# Side-chain changes in a minibinder against a bacterial FKBP-type peptidyl-prolyl cis-trans isomerase

Target sequence: MTTNPSGLQFEDTEVGTGLEAKAGQRVTVHYTGWLFKNGNKGKKFDSSKDRGDPFRFALGGGEVIRGWDEGVQGMKVGGTRMLVIPADMGYGARGAGGVIPPNATLLFEVELLSV

Starting binder sequence: MKYEEKMKRFARERKLAEFFNVMYEELKPIFEEYFDPEDDEELQSALFGAFLKLLVEGRRAGISFDDVQDMINEVVELLREEFASR

Co-folded model of the target and the binder:
Amino acid sequence: MTTNPSGLQFEDTEVGTGLEAKAGQRVTVHYTGWLFKNGNKGKKFDSSKDRGDPFRFALGGGEVIRGWDEGVQGMKVGGTRMLVIPADMGYGARGAGGVIPPNATLLFEVELLSV
Amino acid sequence: MKYEEKMKRFARERKLAEFFNVMYEELKPIFEEYFDPEDDEELQSALFGAFLKLLVEGRRAGISFDDVQDMINEVVELLREEFASR
Repeated sequence: MTTNPSGLQFEDTEVGTGLEAKAGQRVTVHYTGWLFKNGNKGKKFDSSKDRGDPFRFALGGGEVIRGWDEGVQGMKVGGTRMLVIPADMGYGARGAGGVIPPNATLLFEVELLSV
Repeated sequence: MKYEEKMKRFARERKLAEFFNVMYEELKPIFEEYFDPEDDEELQSALFGAFLKLLVEGRRAGISFDDVQDMINEVVELLREEFASR
């Protein structure tokens, strides 16, 4: 597990063989998200795989939480990366509509499908 | 009703008021399909997917991330109260 200066932690569980994701590109991912508490995977709050609904966004464009904008950069298509996102790079004190509680650390498994 | 009060708060900023209405109309069908006072898990998952989409849409419309996040939280609170009272 690598820890960036921002406090974001990541680890590639699979290194992709395709194109590298760079800021400015529109990327498509599958994700699964869990609350992360005391170094452990907590409650799963969503998986795009369960819905068959890949998610597409402009990387580095501020369309998503900072942990995704930083953490997806450098992935290669076909790869899978675990992200541990501190609250200040996630949904902060505001949380997300009763789905993400205030000040939550998040664990995401992100699979890069295309750039 | 509470919806009309929320619209009035955003009236001086037309962009925010219009996006608030977009959020309400996009999230309401999710509540119609998945709201269950005894089991919130399917609703939570469907809501999270919609939140990601709405964050992208709001940012593309030039609305700050904080404002989009605040509006999502307000719309969901409004809808939970409406559906809990049915």

The 86-residue minibinder faced the isomerase with its second and third helices. The target site combined a hydrophobic pocket (Tyr31, Phe45, Tyr91, Ile100 and Phe108), a glycine-rich loop spanning Arg94 to Val99, and charged residues including Lys43, Asp46 and Glu63.

All structures and outcomes were computed, and none was confirmed by experiment. Each round made one change to the best design so far, and only improvements were carried forward.

## Round 1: Gln69Leu

Per the model, Gln69Leu probably lowered affinity for the target sharply. In binder helix 3, Gln69 had hydrogen-bonded to the backbone of target Tyr91 and Gly95 and rested against Arg94. Leucine cannot form such bonds, which may explain the loss, although the variant could not be placed reliably on the target.

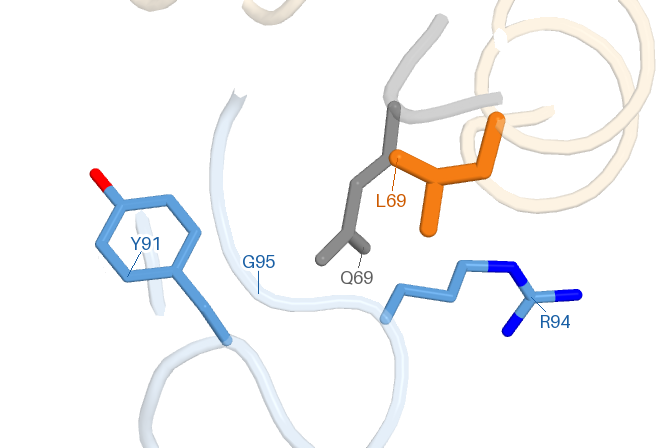
Gln69Leu overlaid on the earlier pose, with the old side chain in gray, the new one in orange, and target Tyr91, Arg94 and Gly95 in blue. The close-ups each come from a single predicted structure, whose polar contacts are dashed; only those that persist from model to model count as bonds in the text.

## Round 2: Gln44Met

With Gln44Met in place, the target was predicted to be engaged far less well than by the starting design. Gln44, in binder helix 2, had hydrogen-bonded to target Lys43 and lain against Val99. The variant had no dependable binding mode, possibly because methionine offers similar length without the polar amide.

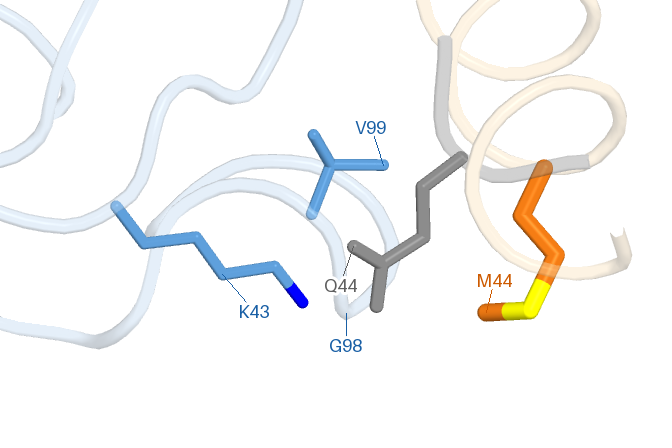
Gln44Met overlaid on the earlier pose, with target Lys43, Gly98 and Val99.

## Round 3: Phe48Ile

Where Phe48Ile was made, the binder's predicted affinity fell steeply. Phe48 had reached from binder helix 2 into the pocket, contacting target Tyr31, Phe45, Asp46, Tyr91, Val99, Ile100 and Phe108. A shorter, branched side chain probably cannot replace a flat ring among these aromatic walls, and the model found no convincing complex.

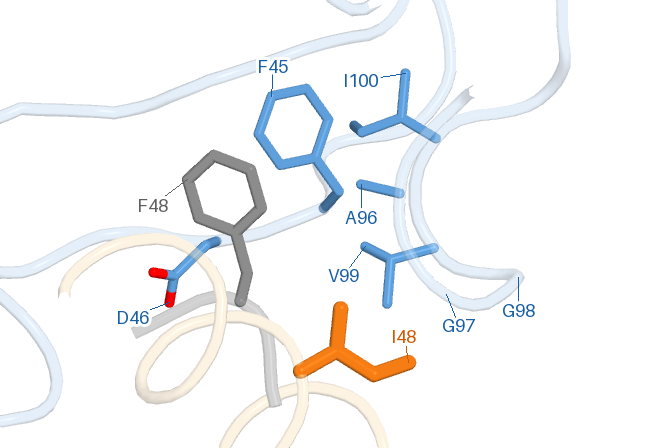
Phe48Ile overlaid on the earlier pose, with target Phe45, Asp46 and Ala96 through Ile100.

## Round 4: Arg80Lys

According to the structural model, Arg80Lys greatly decreased binding to the target. Arg80, in binder helix 3, had only grazed target Gly97, and lysine kept its positive charge. The binder's placement nevertheless became uncertain, which so marginal a contact does not explain.

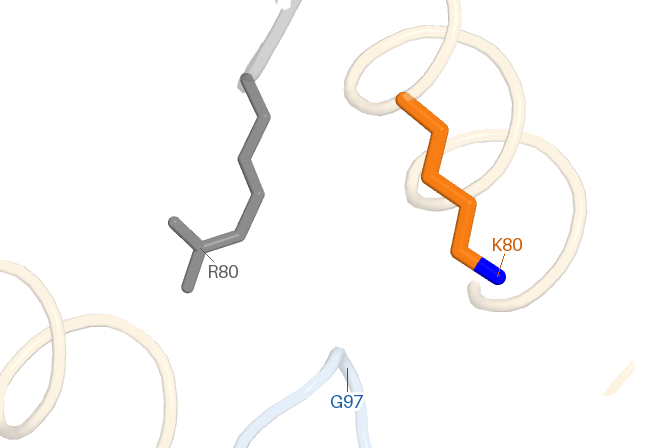
Arg80Lys overlaid on the earlier pose, with target Gly97.

## Round 5: Gln44Trp

Gln44Trp, within binder helix 2, was predicted to strongly disfavor binding. A bulky ring replaced the amide that had bonded to target Lys43, and no reliable complex emerged. Like methionine, tryptophan lacks a good hydrogen-bond acceptor for lysine, suggesting a shared cause.

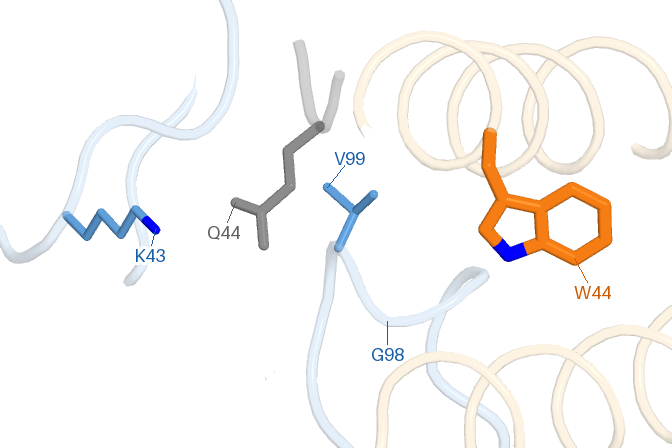
Gln44Trp overlaid on the earlier pose, with target Lys43, Gly98 and Val99.

## Round 6: Lys53Phe

Per the model, Lys53Phe probably reduced affinity by a wide margin. Lys53, in binder helix 2, had made only faint contact with target Phe55. Although a second ring might in principle pack there, the variant had no well-defined position on the target. The faint original contact does not account for so large an effect.

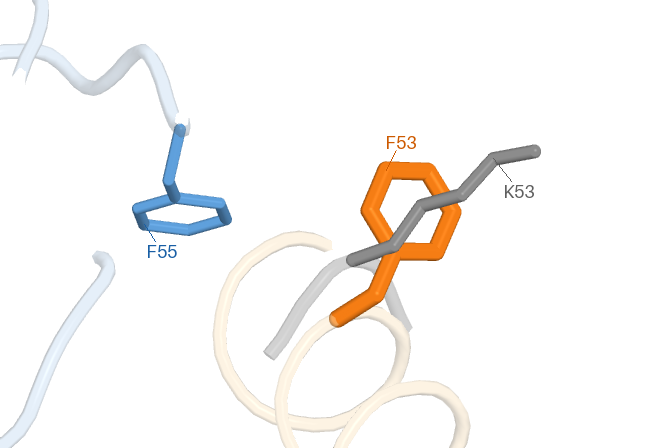
Lys53Phe overlaid on the earlier pose, with target Phe55.

## Round 7: Phe51Met

With Phe51Met in place, the target was predicted to be engaged better than by the starting design. In binder helix 2, Phe51 had lain against target Ala96, Gly97 and Val99, whereas methionine contacted only Ala96. Elsewhere, binder Arg59 gained packing against target Gly62, and binder Phe65 against target Glu63. A slimmer, flexible side chain beside the loop may have let the helices settle more closely. The change was carried forward.

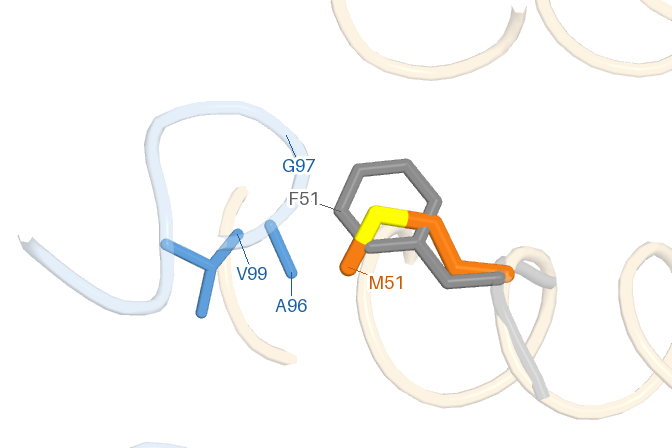
Phe51Met with target Ala96, Gly97 and Val99.

## Round 8: Gln44Ala

Where Gln44Ala was made, predicted affinity dropped far below that of the best design so far, which now contained Met51. Alanine removed the group that had bonded to target Lys43, and the binder could not be positioned with confidence. Since a small replacement fared as poorly as larger ones, loss of the amide was a likelier cause than crowding.

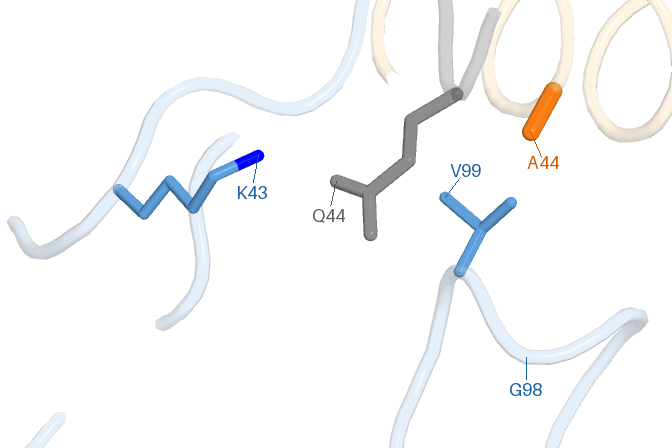
Gln44Ala overlaid on the earlier pose, with target Lys43, Gly98 and Val99.

## Round 9: Leu47Phe

According to the structural model, Leu47Phe decreased binding substantially. Leu47, in binder helix 2, had only brushed target Gly97 and Val99. Phenylalanine packed against both, and binder Asn73 gained a hydrogen bond to the target Gly95 backbone. However, binder Ser45 lost its hydrogen bond and packing with target Asp46, and binder Phe48 lost contact with target Val99. The added bulk may have levered the helix away from more valuable interactions.

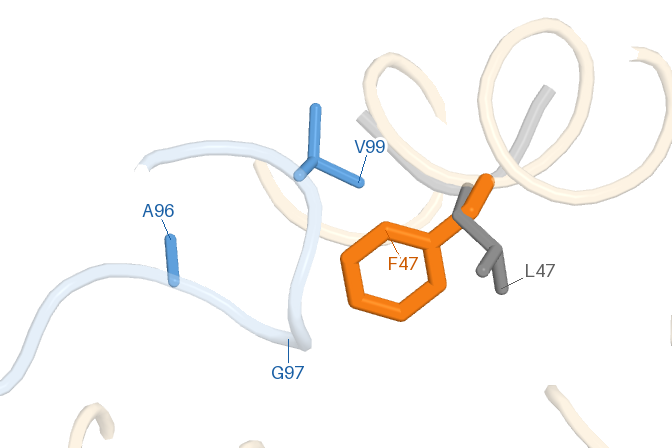
Leu47Phe with target Ala96, Gly97 and Val99.

## Round 10: Phe48Trp

Phe48Trp, at the binder's pocket-facing position, strongly disfavored binding in the prediction. Tryptophan retained contact with target Tyr31, Phe45, Asp46, Ile100 and Phe108 but lost Tyr91 and Val99. Binder Ser45 separated from target Asp46, and binder Arg59 no longer packed against target Gly62. New contacts from binder Phe65 to target Tyr91 and from binder Gln69 to target Arg94 did not compensate. The larger ring probably fitted only by displacing its helix.

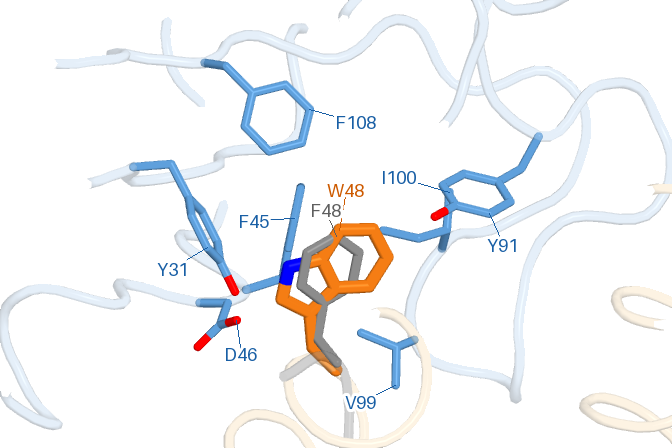
Phe48Trp with target Tyr31, Phe45, Asp46, Tyr91, Val99, Ile100 and Phe108.

## Round 11: Phe48Ala

Per the model, Phe48Ala probably weakened affinity severely. Alanine reached only target Asp46, giving up all the hydrophobic contacts of the ring. Binder Ser45 again lost target Asp46, and binder Phe65 lost target Glu63, although binder Gln44 and Asn73 gained hydrogen bonds to the backbone of target Gly98 and Gly95, respectively. Together with isoleucine and tryptophan, this result suggested a pocket matched to phenylalanine in size and shape.

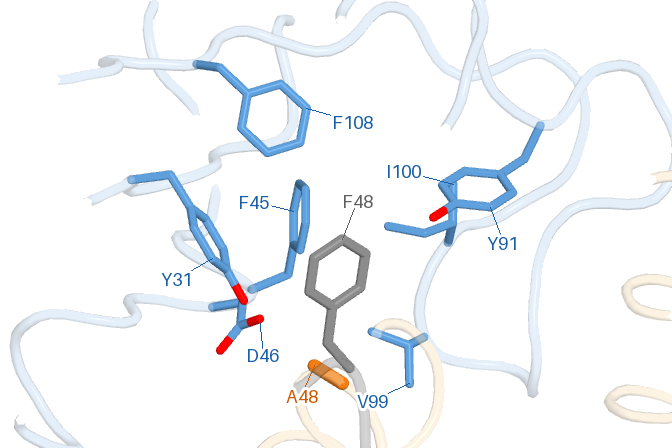
Phe48Ala with target Tyr31, Phe45, Asp46, Tyr91, Val99, Ile100 and Phe108.

## Round 12: Asn73Lys

With Asn73Lys in place, modelled engagement of the target was much poorer than for the best design so far. From binder helix 3, Asn73 had hydrogen-bonded to the backbone of target Arg94 and Gly97. Lysine merely skimmed Gly97, and binder Val76 lost its packing against that residue. Glycine-rich loops expose their backbone, which a short amide probably matches better than a long, charged chain.

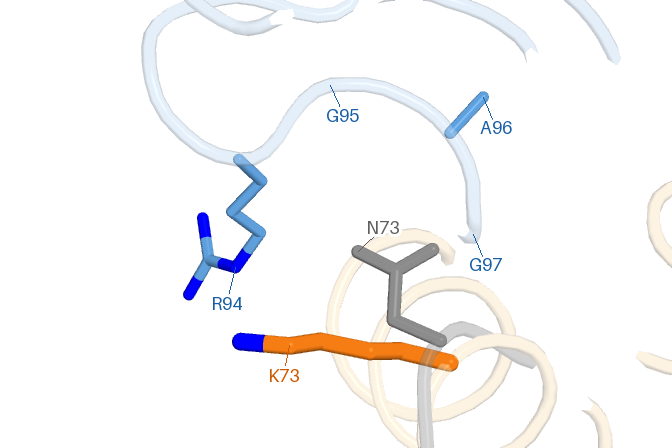
Asn73Lys with target Arg94, Gly95, Ala96 and Gly97.

## Round 13: Leu55Tyr

Where Leu55Tyr was made, predicted affinity was roughly preserved. Leu55, in binder helix 2, had scarcely reached target Glu63 and Tyr91. Tyrosine packed against Tyr91, while hydrogen bonds appeared between the binder Gly49 backbone and target Asp46, and between binder Asn73 and the target Gly95 backbone. The position seemed to have room for a ring, but the added contacts brought no clear benefit and the change was not kept.

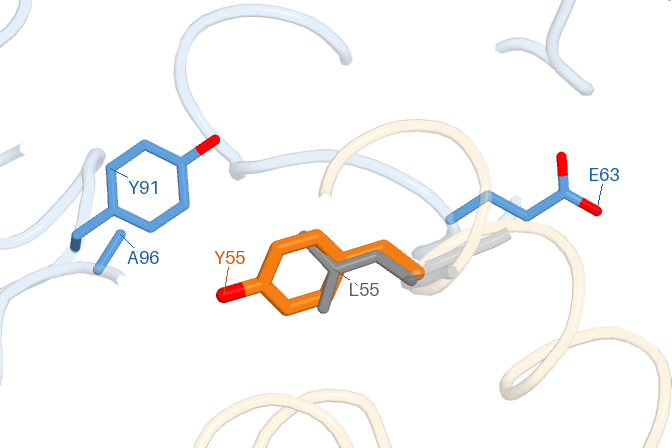
Leu55Tyr with target Glu63, Tyr91 and Ala96.

## Round 14: Met51Tyr

According to the structural model, Met51Tyr left binding essentially unaffected. Tyrosine kept the contact with target Ala96 and added one with Tyr91, while binder Phe65 lost target Glu63. These effects may have cancelled, and the tolerance of tyrosine suggested that size alone did not explain methionine's advantage over phenylalanine. The binder retained Met51.

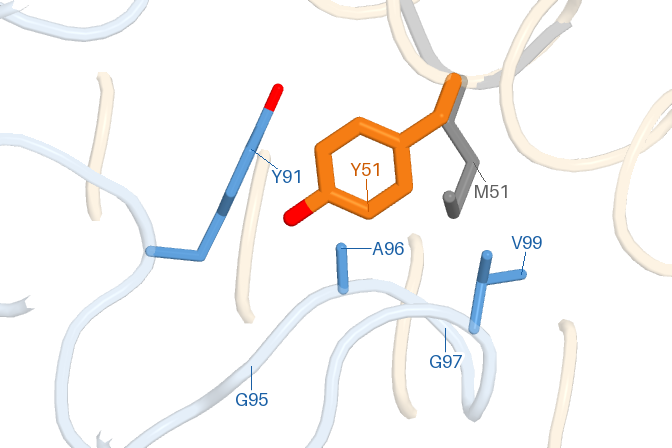
Met51Tyr with target Tyr91, Gly95, Ala96, Gly97 and Val99.

## Round 15: Ser45Trp

Ser45Trp, within binder helix 2, was computed to disfavor binding heavily. Serine had sat against target Asp46 and hydrogen-bonded to it. Tryptophan removed the hydroxyl and probably crowded this close approach, though the modelled complex was too uncertain to confirm that.

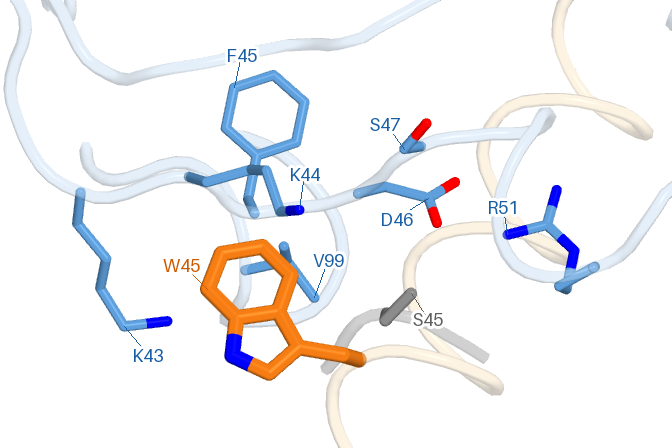
Ser45Trp overlaid on the earlier pose, with target Lys43 through Ser47, Arg51 and Val99.

## Round 16: Lys53Arg

Per the model, Lys53Arg probably lowered affinity greatly. In the best design so far, binder Lys53 formed a salt bridge with target Asp53 and lay against target Phe55. Arginine preserved the charge, yet like phenylalanine it gave no trustworthy complex. Charge alone therefore seemed insufficient, and lysine's narrower shape may also matter.

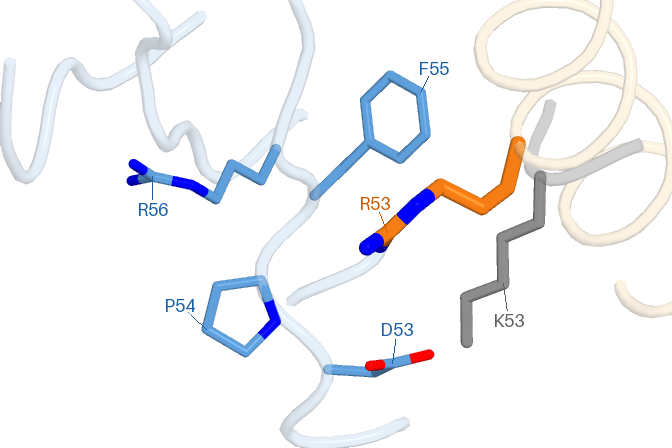
Lys53Arg overlaid on the earlier pose, with target Asp53, Pro54, Phe55 and Arg56.

## Round 17: Asn73Glu

With Asn73Glu in place, the target was predicted to be engaged far more weakly than by the best design so far. The hydrogen bonds to the backbone of target Arg94 and Gly97 gave way to glancing contacts with Arg94 and Gly95. Binder Gln69 also lost its bonds to target Tyr91 and Gly95, and binder Asp66 its packing against target Arg94. Glutamate is longer than asparagine and cannot donate a hydrogen bond, again pointing to a preference for a short, neutral amide.

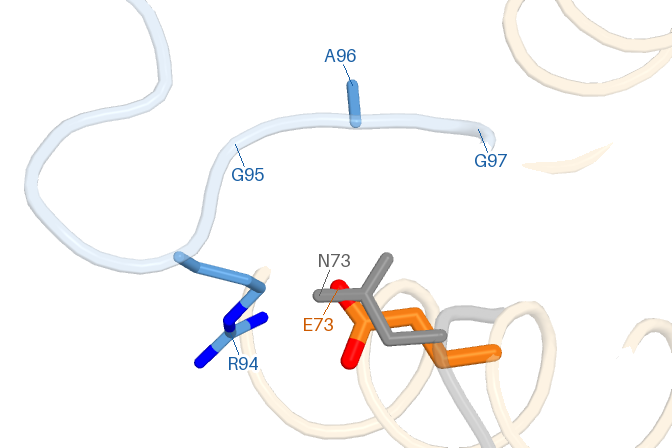
Asn73Glu with target Arg94, Gly95, Ala96 and Gly97.

## Round 18: Leu55Gln

Where Leu55Gln was made, the binder's predicted affinity climbed, and the change was carried forward. Leucine had lightly touched target Glu63 and Tyr91, and glutamine only grazed Glu63. Binder Arg59 shifted its hydrogen bond from the backbone of target Gly62 to that of Gly61, and binder Phe65 and Gln69 gained packing against target Tyr91. Gln69 also lost its bonds to the backbone of target Tyr91 and Gly95, so these were apparently dispensable here. The benefit was probably indirect, arising from a rearrangement of neighboring side chains.

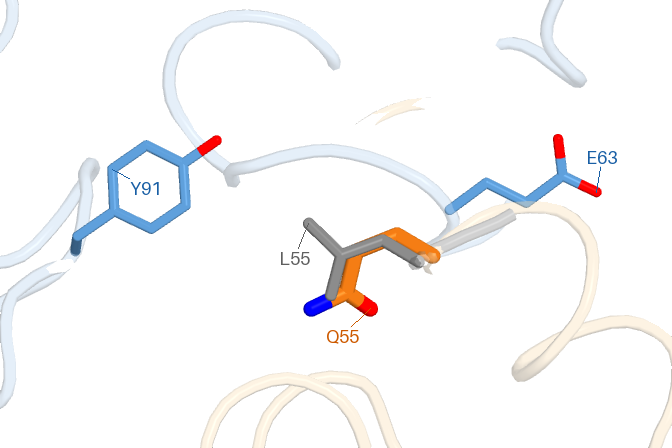
Leu55Gln with target Glu63 and Tyr91.

## Final design

The best design overall was Phe51Met + Leu55Gln, which was predicted to bind far better than the starting design and had a confidently modelled interface.

Final binder sequence: MKYEEKMKRFARERKLAEFFNVMYEELKPIFEEYFDPEDDEELQSALFGAMLKLQVEGRRAGISFDDVQDMINEVVELLREEFASR

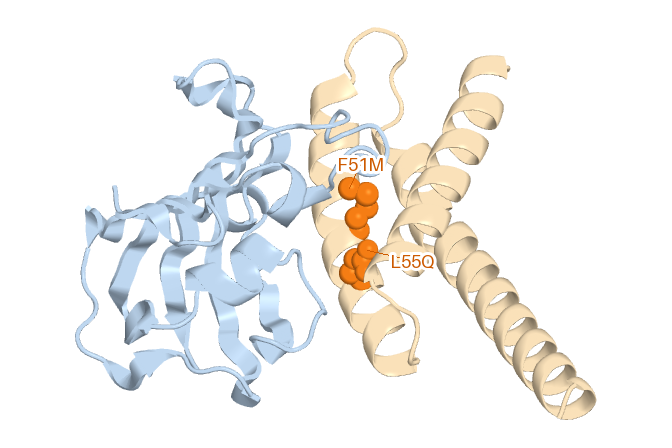
The final complex, with the target in pale blue, the binder in pale orange, and the side chains from Phe51Met + Leu55Gln as orange spheres.

## What the predictions favor for this target

The predictions favored a phenylalanine at binder position 48 to fill the aromatic pocket, with smaller, branched and larger replacements all faring much worse. Polar residues on the same helix appeared similarly specific: Gln44 for target Lys43, a small Ser45 for target Asp46, and Lys53 for target Asp53 and Phe55. Binder Leu52, Val56 and Phe65 supplied further hydrophobic packing but were not varied.

Along the target's glycine-rich loop, the model preferred neutral amides at binder positions 69 and 73. In the final complex, Asn73 bonded to the backbone of target Gly95 and Gly97, while Gln69 packed against target Tyr91 and Ala96. Binder positions 51 and 55 allowed more latitude. Methionine at 51, which finally lay against target Ala96, Gly97 and Val99, was preferred to phenylalanine and about matched by tyrosine. Glutamine was preferred at 55 despite little direct contact.

The predictions argued against large aromatic residues at binder positions 45 and 47, charged residues at 73, and removal of the amides at 44 and 69. They also argued against assuming that lysine and arginine are interchangeable, since they favored keeping both Lys53 and Arg80 in the binder.